# A minibinder for Actinomycetes nucleoside 2-deoxyribosyltransferase

Target sequence: MVTLTICGSARHRAAIHQTGRLLGDAGFVVLTPPLHRIDELTAGQPAEAKELAWKGATFAHLNRIVKADVVFIVNPDGYLGSSTTLELGYAVALGKLVGAMMPDANELARGVLFDLVLHCKEVDLAVAELTNRLSPMAGKWPRT

Starting binder sequence: SDDFDEEFLDMLLDGLSEDDKKFVKRFLKIDAKDINKKSAKKFKKVIKGLSEEKQLALEAMYSDNFDAVKKLLAQ

Every structure and every effect on binding described here was predicted by computation, and none was measured.

## Binder helices 1 and 4

The first design changed the binder's aspartate 5 to glutamate and was predicted to perform on a par with the starting sequence. Asp5, in helix 1, had rested against the target's Phe59, whereas the longer glutamate hydrogen-bonded to the target's Asn63. Trading one contact for another brought no evident gain, so the starting sequence remained the working design.

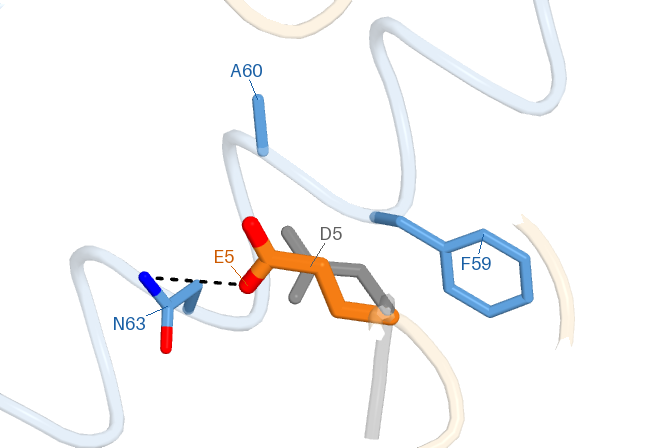
Aspartate 5 to glutamate near the target's Phe59, Ala60 and Asn63, with the old side chain in gray, the new one in orange and target residues in blue. Throughout, dashed lines are the polar contacts of just the one model drawn; the discussion ignores those that don't recur across predictions.

Mutating phenylalanine 8 to methionine together with leucine 56 to valine seemed to hurt predicted binding badly. Phe8 in helix 1 had lain against the target's Leu52, Lys55, Gly56 and Phe59, and Leu56 in helix 4 against its Leu41 and Gln45. The new design could not be placed reliably on the target. Both mutations reshaped hydrophobic contacts, so neither could be blamed alone, and the pair was dropped.

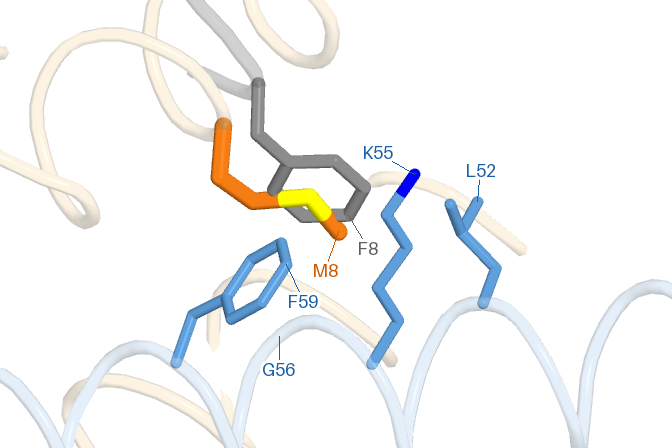
Phenylalanine 8 to methionine, with the target's Leu52, Lys55, Gly56 and Phe59.

After lysine 54 to leucine, the binder was expected to bind far more loosely. Lys54, in helix 4, had only grazed the target's Leu52, yet without it no dependable binding arrangement emerged. So light a contact did not explain the loss. Lysine stayed.

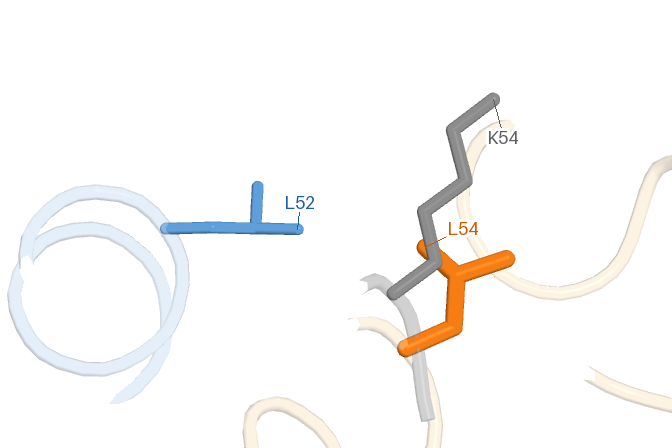
Lysine 54 to leucine beside the target's Leu52.

With glutamate 53 to methionine and leucine 56 to tyrosine, both in helix 4, modelled binding was weaker than that of the working design. Met53 kept the glutamate's contacts with the target's Ala49 and Leu52 and also reached Glu48, while Tyr56 still met Leu41 and Gln45. The binder's Glu52 lost its hydrogen bond to that Gln45. The added bulk may have fitted poorly, and neither mutation was kept.

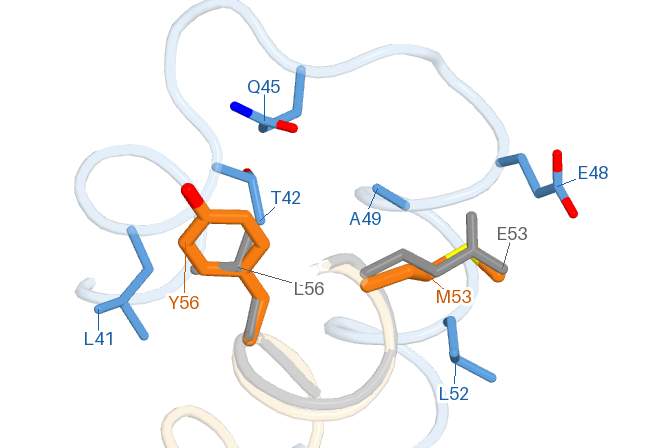
Glutamate 53 to methionine and leucine 56 to tyrosine, with the target's Leu41, Gln45, Glu48, Ala49 and Leu52.

The design carrying phenylalanine 8 to glutamine fell far short of the working design in predicted binding, and its position on the target became uncertain. Glycine has no side chain, so the target's Gly56 leaves room for a flat ring among Leu52, Lys55 and Phe59. A flexible, polar glutamine was probably a poor filler for that space. Phe8 was retained.

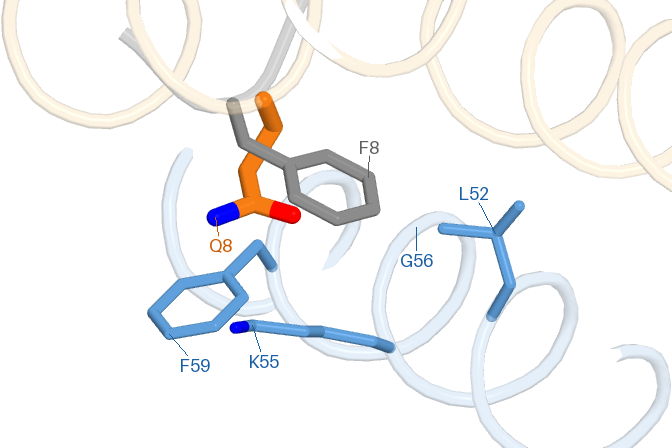
Phenylalanine 8 to glutamine among the target's Leu52, Lys55, Gly56 and Phe59.

## Binder helices 4 and 5

Against the target, a design combining glutamate 53 to threonine with serine 63 to proline was predicted to perform better than the working design. Thr53 held the same contacts with the target's Ala49 and Leu52, using a shorter, uncharged side chain. In helix 5, Ser63 had touched the target's His36, while Pro63 sat against Pro34 and Arg37. The binder's Leu56 also gained the target's Ala53, although hydrogen bonds from binder Glu52 to target Gln45 and from binder Met61 to target Arg64, the latter through the backbone, disappeared.

Proline's rigid, nonpolar ring may have suited its new neighbours, but this design could not divide the credit. Both mutations entered the working design.

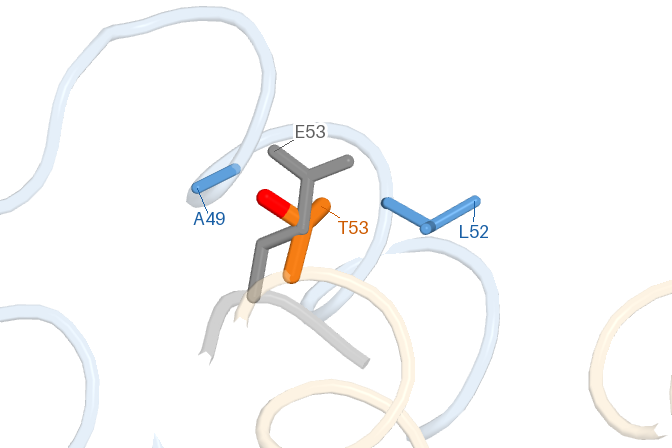
Glutamate 53 to threonine, with the target's Ala49 and Leu52.

Aspartate 67 to glutamate appeared to harm modelled binding. In the working design, Asp67 of helix 5 formed a salt bridge with the target's Arg37, but Glu67 made no lasting contact. The binder's Phe4 picked up the target's Tyr90, and its Leu56 lost Ala53. Since the charge was unchanged, side-chain length probably mattered for the salt bridge. Aspartate was kept.

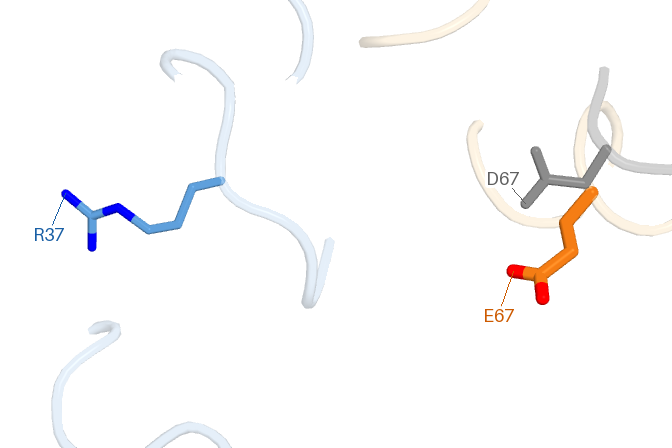
Aspartate 67 to glutamate near the target's Arg37.

Once leucine 56 to valine was made alone, the prediction was for looser binding. Leucine had spanned the target's Leu41, Gln45 and Ala53, whereas valine reached only Leu41. The shorter side chain apparently left this patch underfilled, and the mutation was discarded.

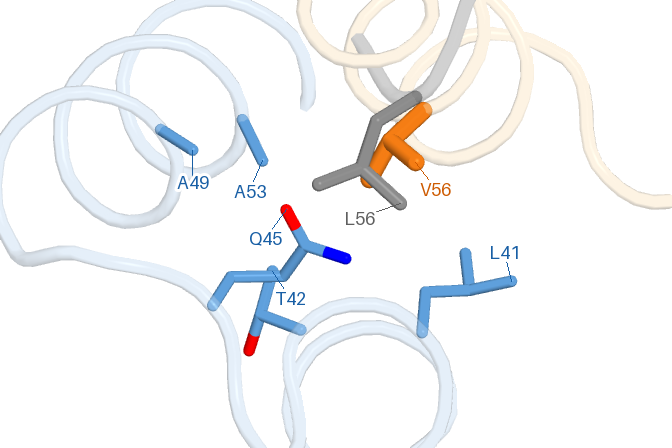
Leucine 56 to valine, with the target's Leu41, Gln45 and Ala53.

For glutamate 59 to aspartate, computed binding was stronger than that of the working design. Glu59, in helix 4, had simply leaned on the target's Leu41. Asp59 preserved that contact and added a salt bridge and a backbone hydrogen bond with the target's Arg37. The shorter side chain seemed to place its charge better, which evidently outweighed the contacts lost between binder Asp5, Leu56 and Met61 and target Asn63, Ala53 and Ala60, respectively. Asp59 was carried forward.

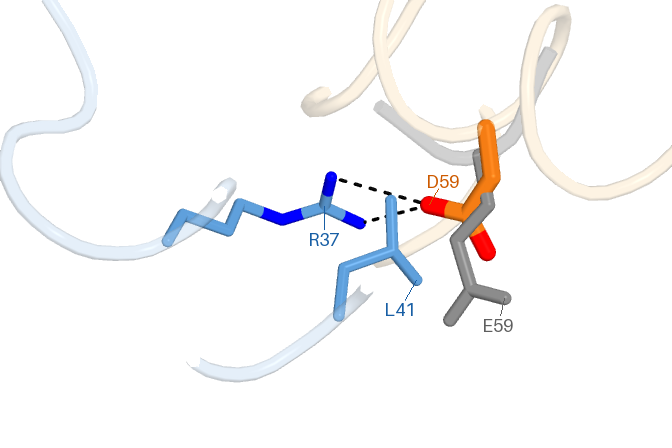
Glutamate 59 to aspartate, with the target's Arg37 and Leu41.

Alanine 60 to glycine gave a design that underperformed the working design by a wide margin in the prediction. The alanine's methyl group had nestled against the target's Ala53 and Ala57, and without it the complex could not be modelled with confidence. Glycine may have both left a gap and loosened helix 4, so alanine stayed.

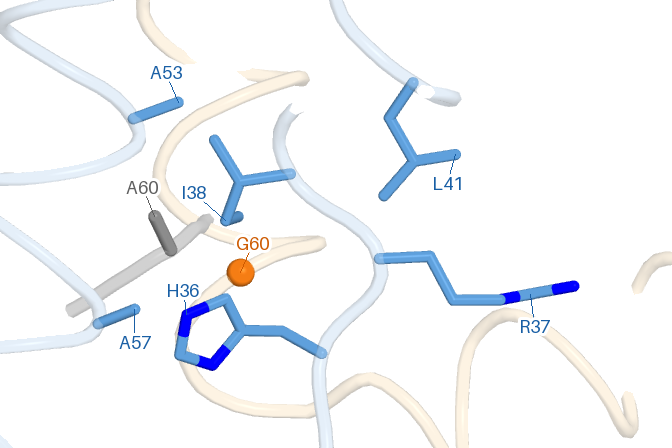
Alanine 60 to glycine, with nearby target residues including Ala53 and Ala57.

## The surface around the target's Gly56

The design with phenylalanine 8 to valine was predicted to perform far worse than the working design. No trustworthy placement replaced the one in which the ring met the target's Leu52, Lys55, Gly56 and Phe59. Valine is hydrophobic, so greasiness alone did not appear to be enough here, and it was rejected.

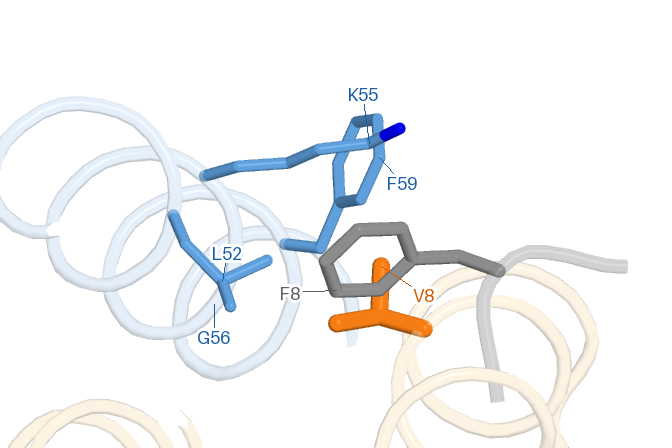
Phenylalanine 8 to valine, with the target's Leu52, Lys55, Gly56 and Phe59.

Phenylalanine 8 to alanine seemed to do severe damage to predicted binding and again left the binder's placement in doubt. Alanine favors helices but could hardly cover the surface the ring had occupied. Taken together, the replacements at this position suggested a need for a broad aromatic side chain, and Phe8 remained.

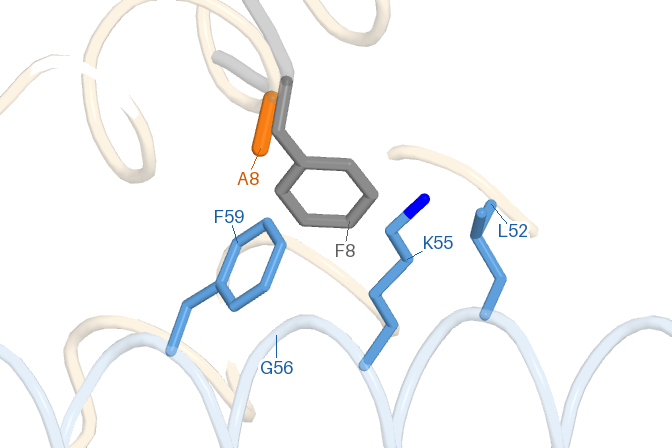
Phenylalanine 8 to alanine, laid onto the earlier design's pose beside the target's Leu52, Lys55, Gly56 and Phe59.

## Around the target's Arg37

Following phenylalanine 66 to valine, the binder was expected to hold the target more loosely. Both side chains at this helix 5 position only brushed the target's Arg37. The binder's Leu56 regained the target's Ala53, but its Asp59 lost the backbone hydrogen bond to Arg37. Phe66 may therefore have helped indirectly by positioning its neighbours, and it was kept.

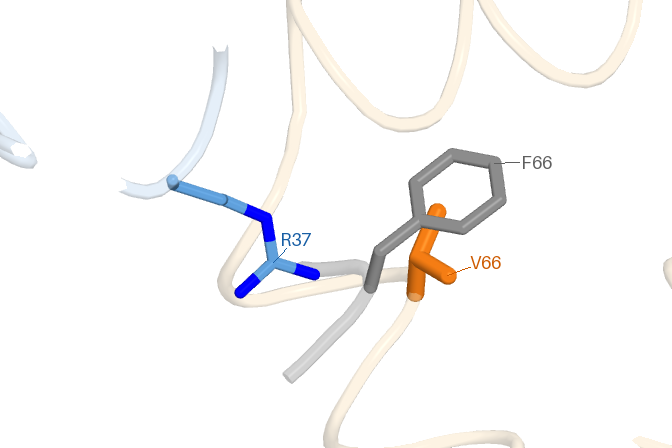
Phenylalanine 66 to valine near the target's Arg37.

With aspartate 59 to glutamate and proline 63 to serine, modelled binding was much weaker than that of the working design. Glu59 still touched the target's Leu41 but had neither the salt bridge nor the backbone hydrogen bond to Arg37, and Ser63 only skimmed the target's Pro34 and Arg37. Renewed contact between binder Met61 and target Ala60 did not compensate. These returns to the starting residues, both dropped, pointed to the region around Arg37 as an anchor.

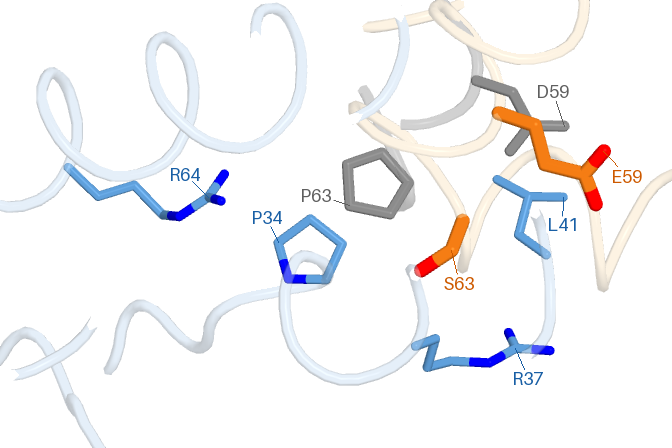
Aspartate 59 to glutamate and proline 63 to serine, with the target's Pro34, Arg37, Leu41 and Arg64.

## Along the target's Leu41, Leu52 and Phe59

The design bearing alanine 57 to valine trailed the working design in computed binding. Ala57, in helix 4, had touched the target's Leu52, and valine added Ala53, but the binder's Leu12 and Thr53 both came away from Leu52. In helix 1, Asp3 took over a hydrogen bond to the target's Asn63 from Asp5, and Phe4 reached the target's Tyr90. The branched side chain may have wedged a close fit apart, and it was not adopted.

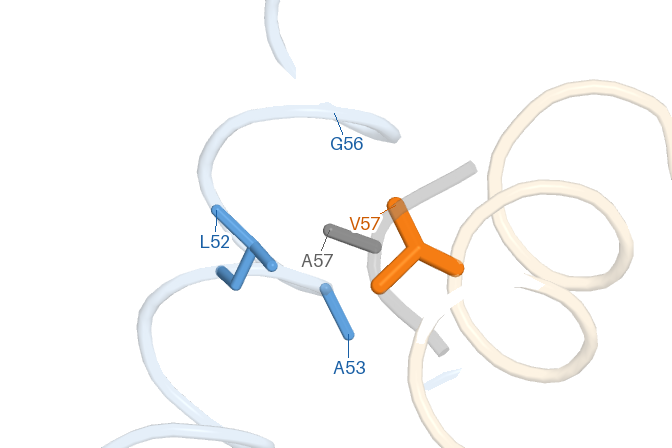
Alanine 57 to valine, with the target's Leu52, Ala53 and Gly56.

With phenylalanine 4 to arginine, the binder was predicted to perform better against the target. Both side chains lay against the target's Phe59, so the contacts did not explain the gain. Arginine can lie along an aromatic ring while keeping its charge exposed to water, which may have suited this spot in helix 1. Arg4 joined the working design.

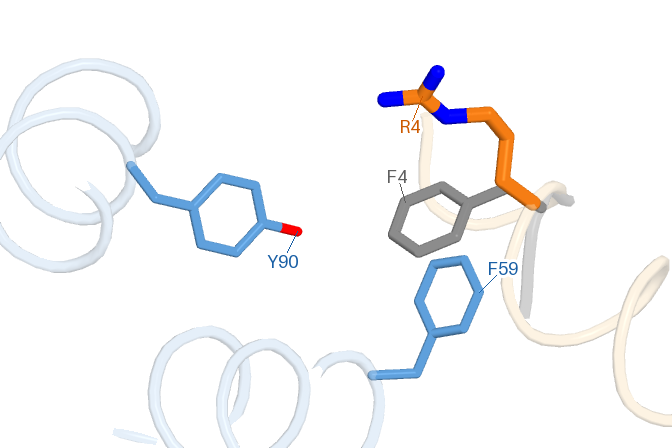
Phenylalanine 4 to arginine, with the target's Phe59 and Tyr90.

Alanine 57 to valine combined with tyrosine 62 to histidine appeared to hurt modelled binding greatly. Val57 again added the target's Ala53 while the binder's Leu12 and Thr53 lost Leu52. Neither residue at loop position 62 engaged the target consistently. The binder's Asp59 lost its backbone hydrogen bond to the target's Arg37, while binder Met61 gained contacts with target Ala60 and Arg64, and binder Asp64 hydrogen-bonded to target Thr32. Valine alone had cost less, hinting that histidine added to the loss, though the working design had since changed. Both were discarded.

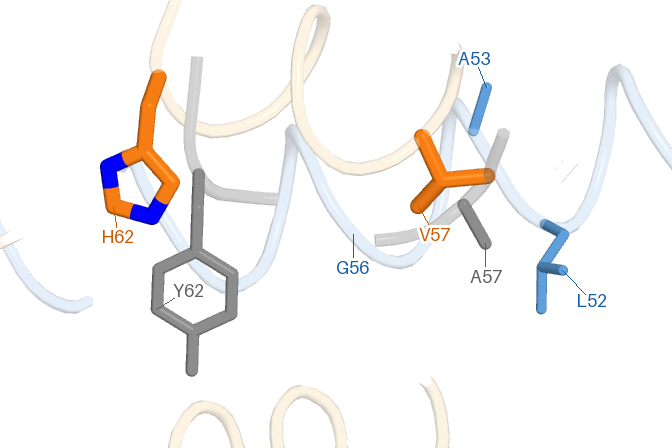
Alanine 57 to valine and tyrosine 62 to histidine, with the target's Leu52, Ala53 and Gly56.

After leucine 56 to valine was made in this updated working design, the binder was predicted to bind far more loosely. Valine kept the target's Leu41 but lost Gln45, and the binder's Asp59 lost its backbone hydrogen bond to the target's Arg37. Leucine's reach may thus also have steadied the nearby polar contact, so Leu56 stayed.

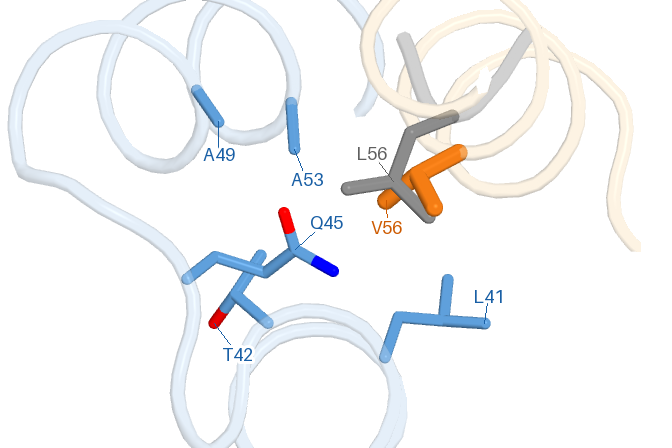
Leucine 56 to valine, with the target's Leu41, Gln45 and neighbouring residues.

## The whole interface

The best design carried phenylalanine 4 to arginine, glutamate 53 to threonine, glutamate 59 to aspartate and serine 63 to proline. It had a confidently modelled interface and was predicted to bind far better than the starting binder.

Final binder sequence: SDDRDEEFLDMLLDGLSEDDKKFVKRFLKIDAKDINKKSAKKFKKVIKGLSETKQLALDAMYPDNFDAVKKLLAQ

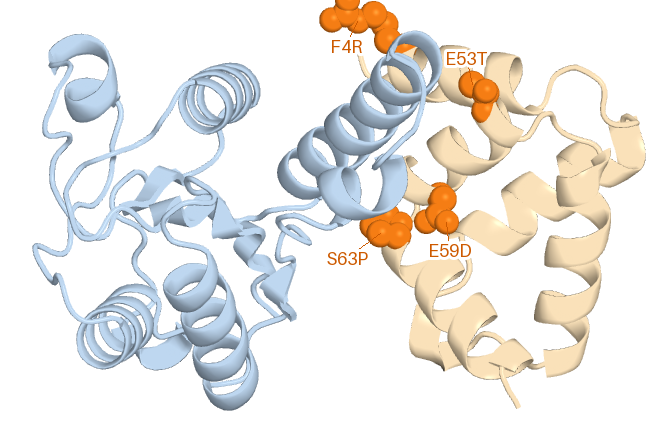
The final complex, with the target in pale blue, the binder in pale orange and the side chains that differ from the start as orange spheres.

The predictions favored a binder that covered the target's helical face with close-fitting nonpolar side chains: phenylalanine at position 8 over the target's Gly56 and Phe59, leucine at 56 against Leu41 and Gln45, and alanines at 57 and 60 where the helices came close. Binder Leu12 and Thr53 lined the target's Leu52, and arginine was preferred to phenylalanine at position 4, beside the target's Phe59. Around the target's Arg37, the predictions favored short acidic side chains at binder positions 59 and 67, with proline at 63.

They disfavored giving up the ring at position 8, shortening 56, enlarging 57, putting glycine at 60 or lengthening the aspartates at 59 and 67 to glutamate. They also argued for keeping the binder's Lys54 and Phe66, which mattered more than their slight contacts suggested.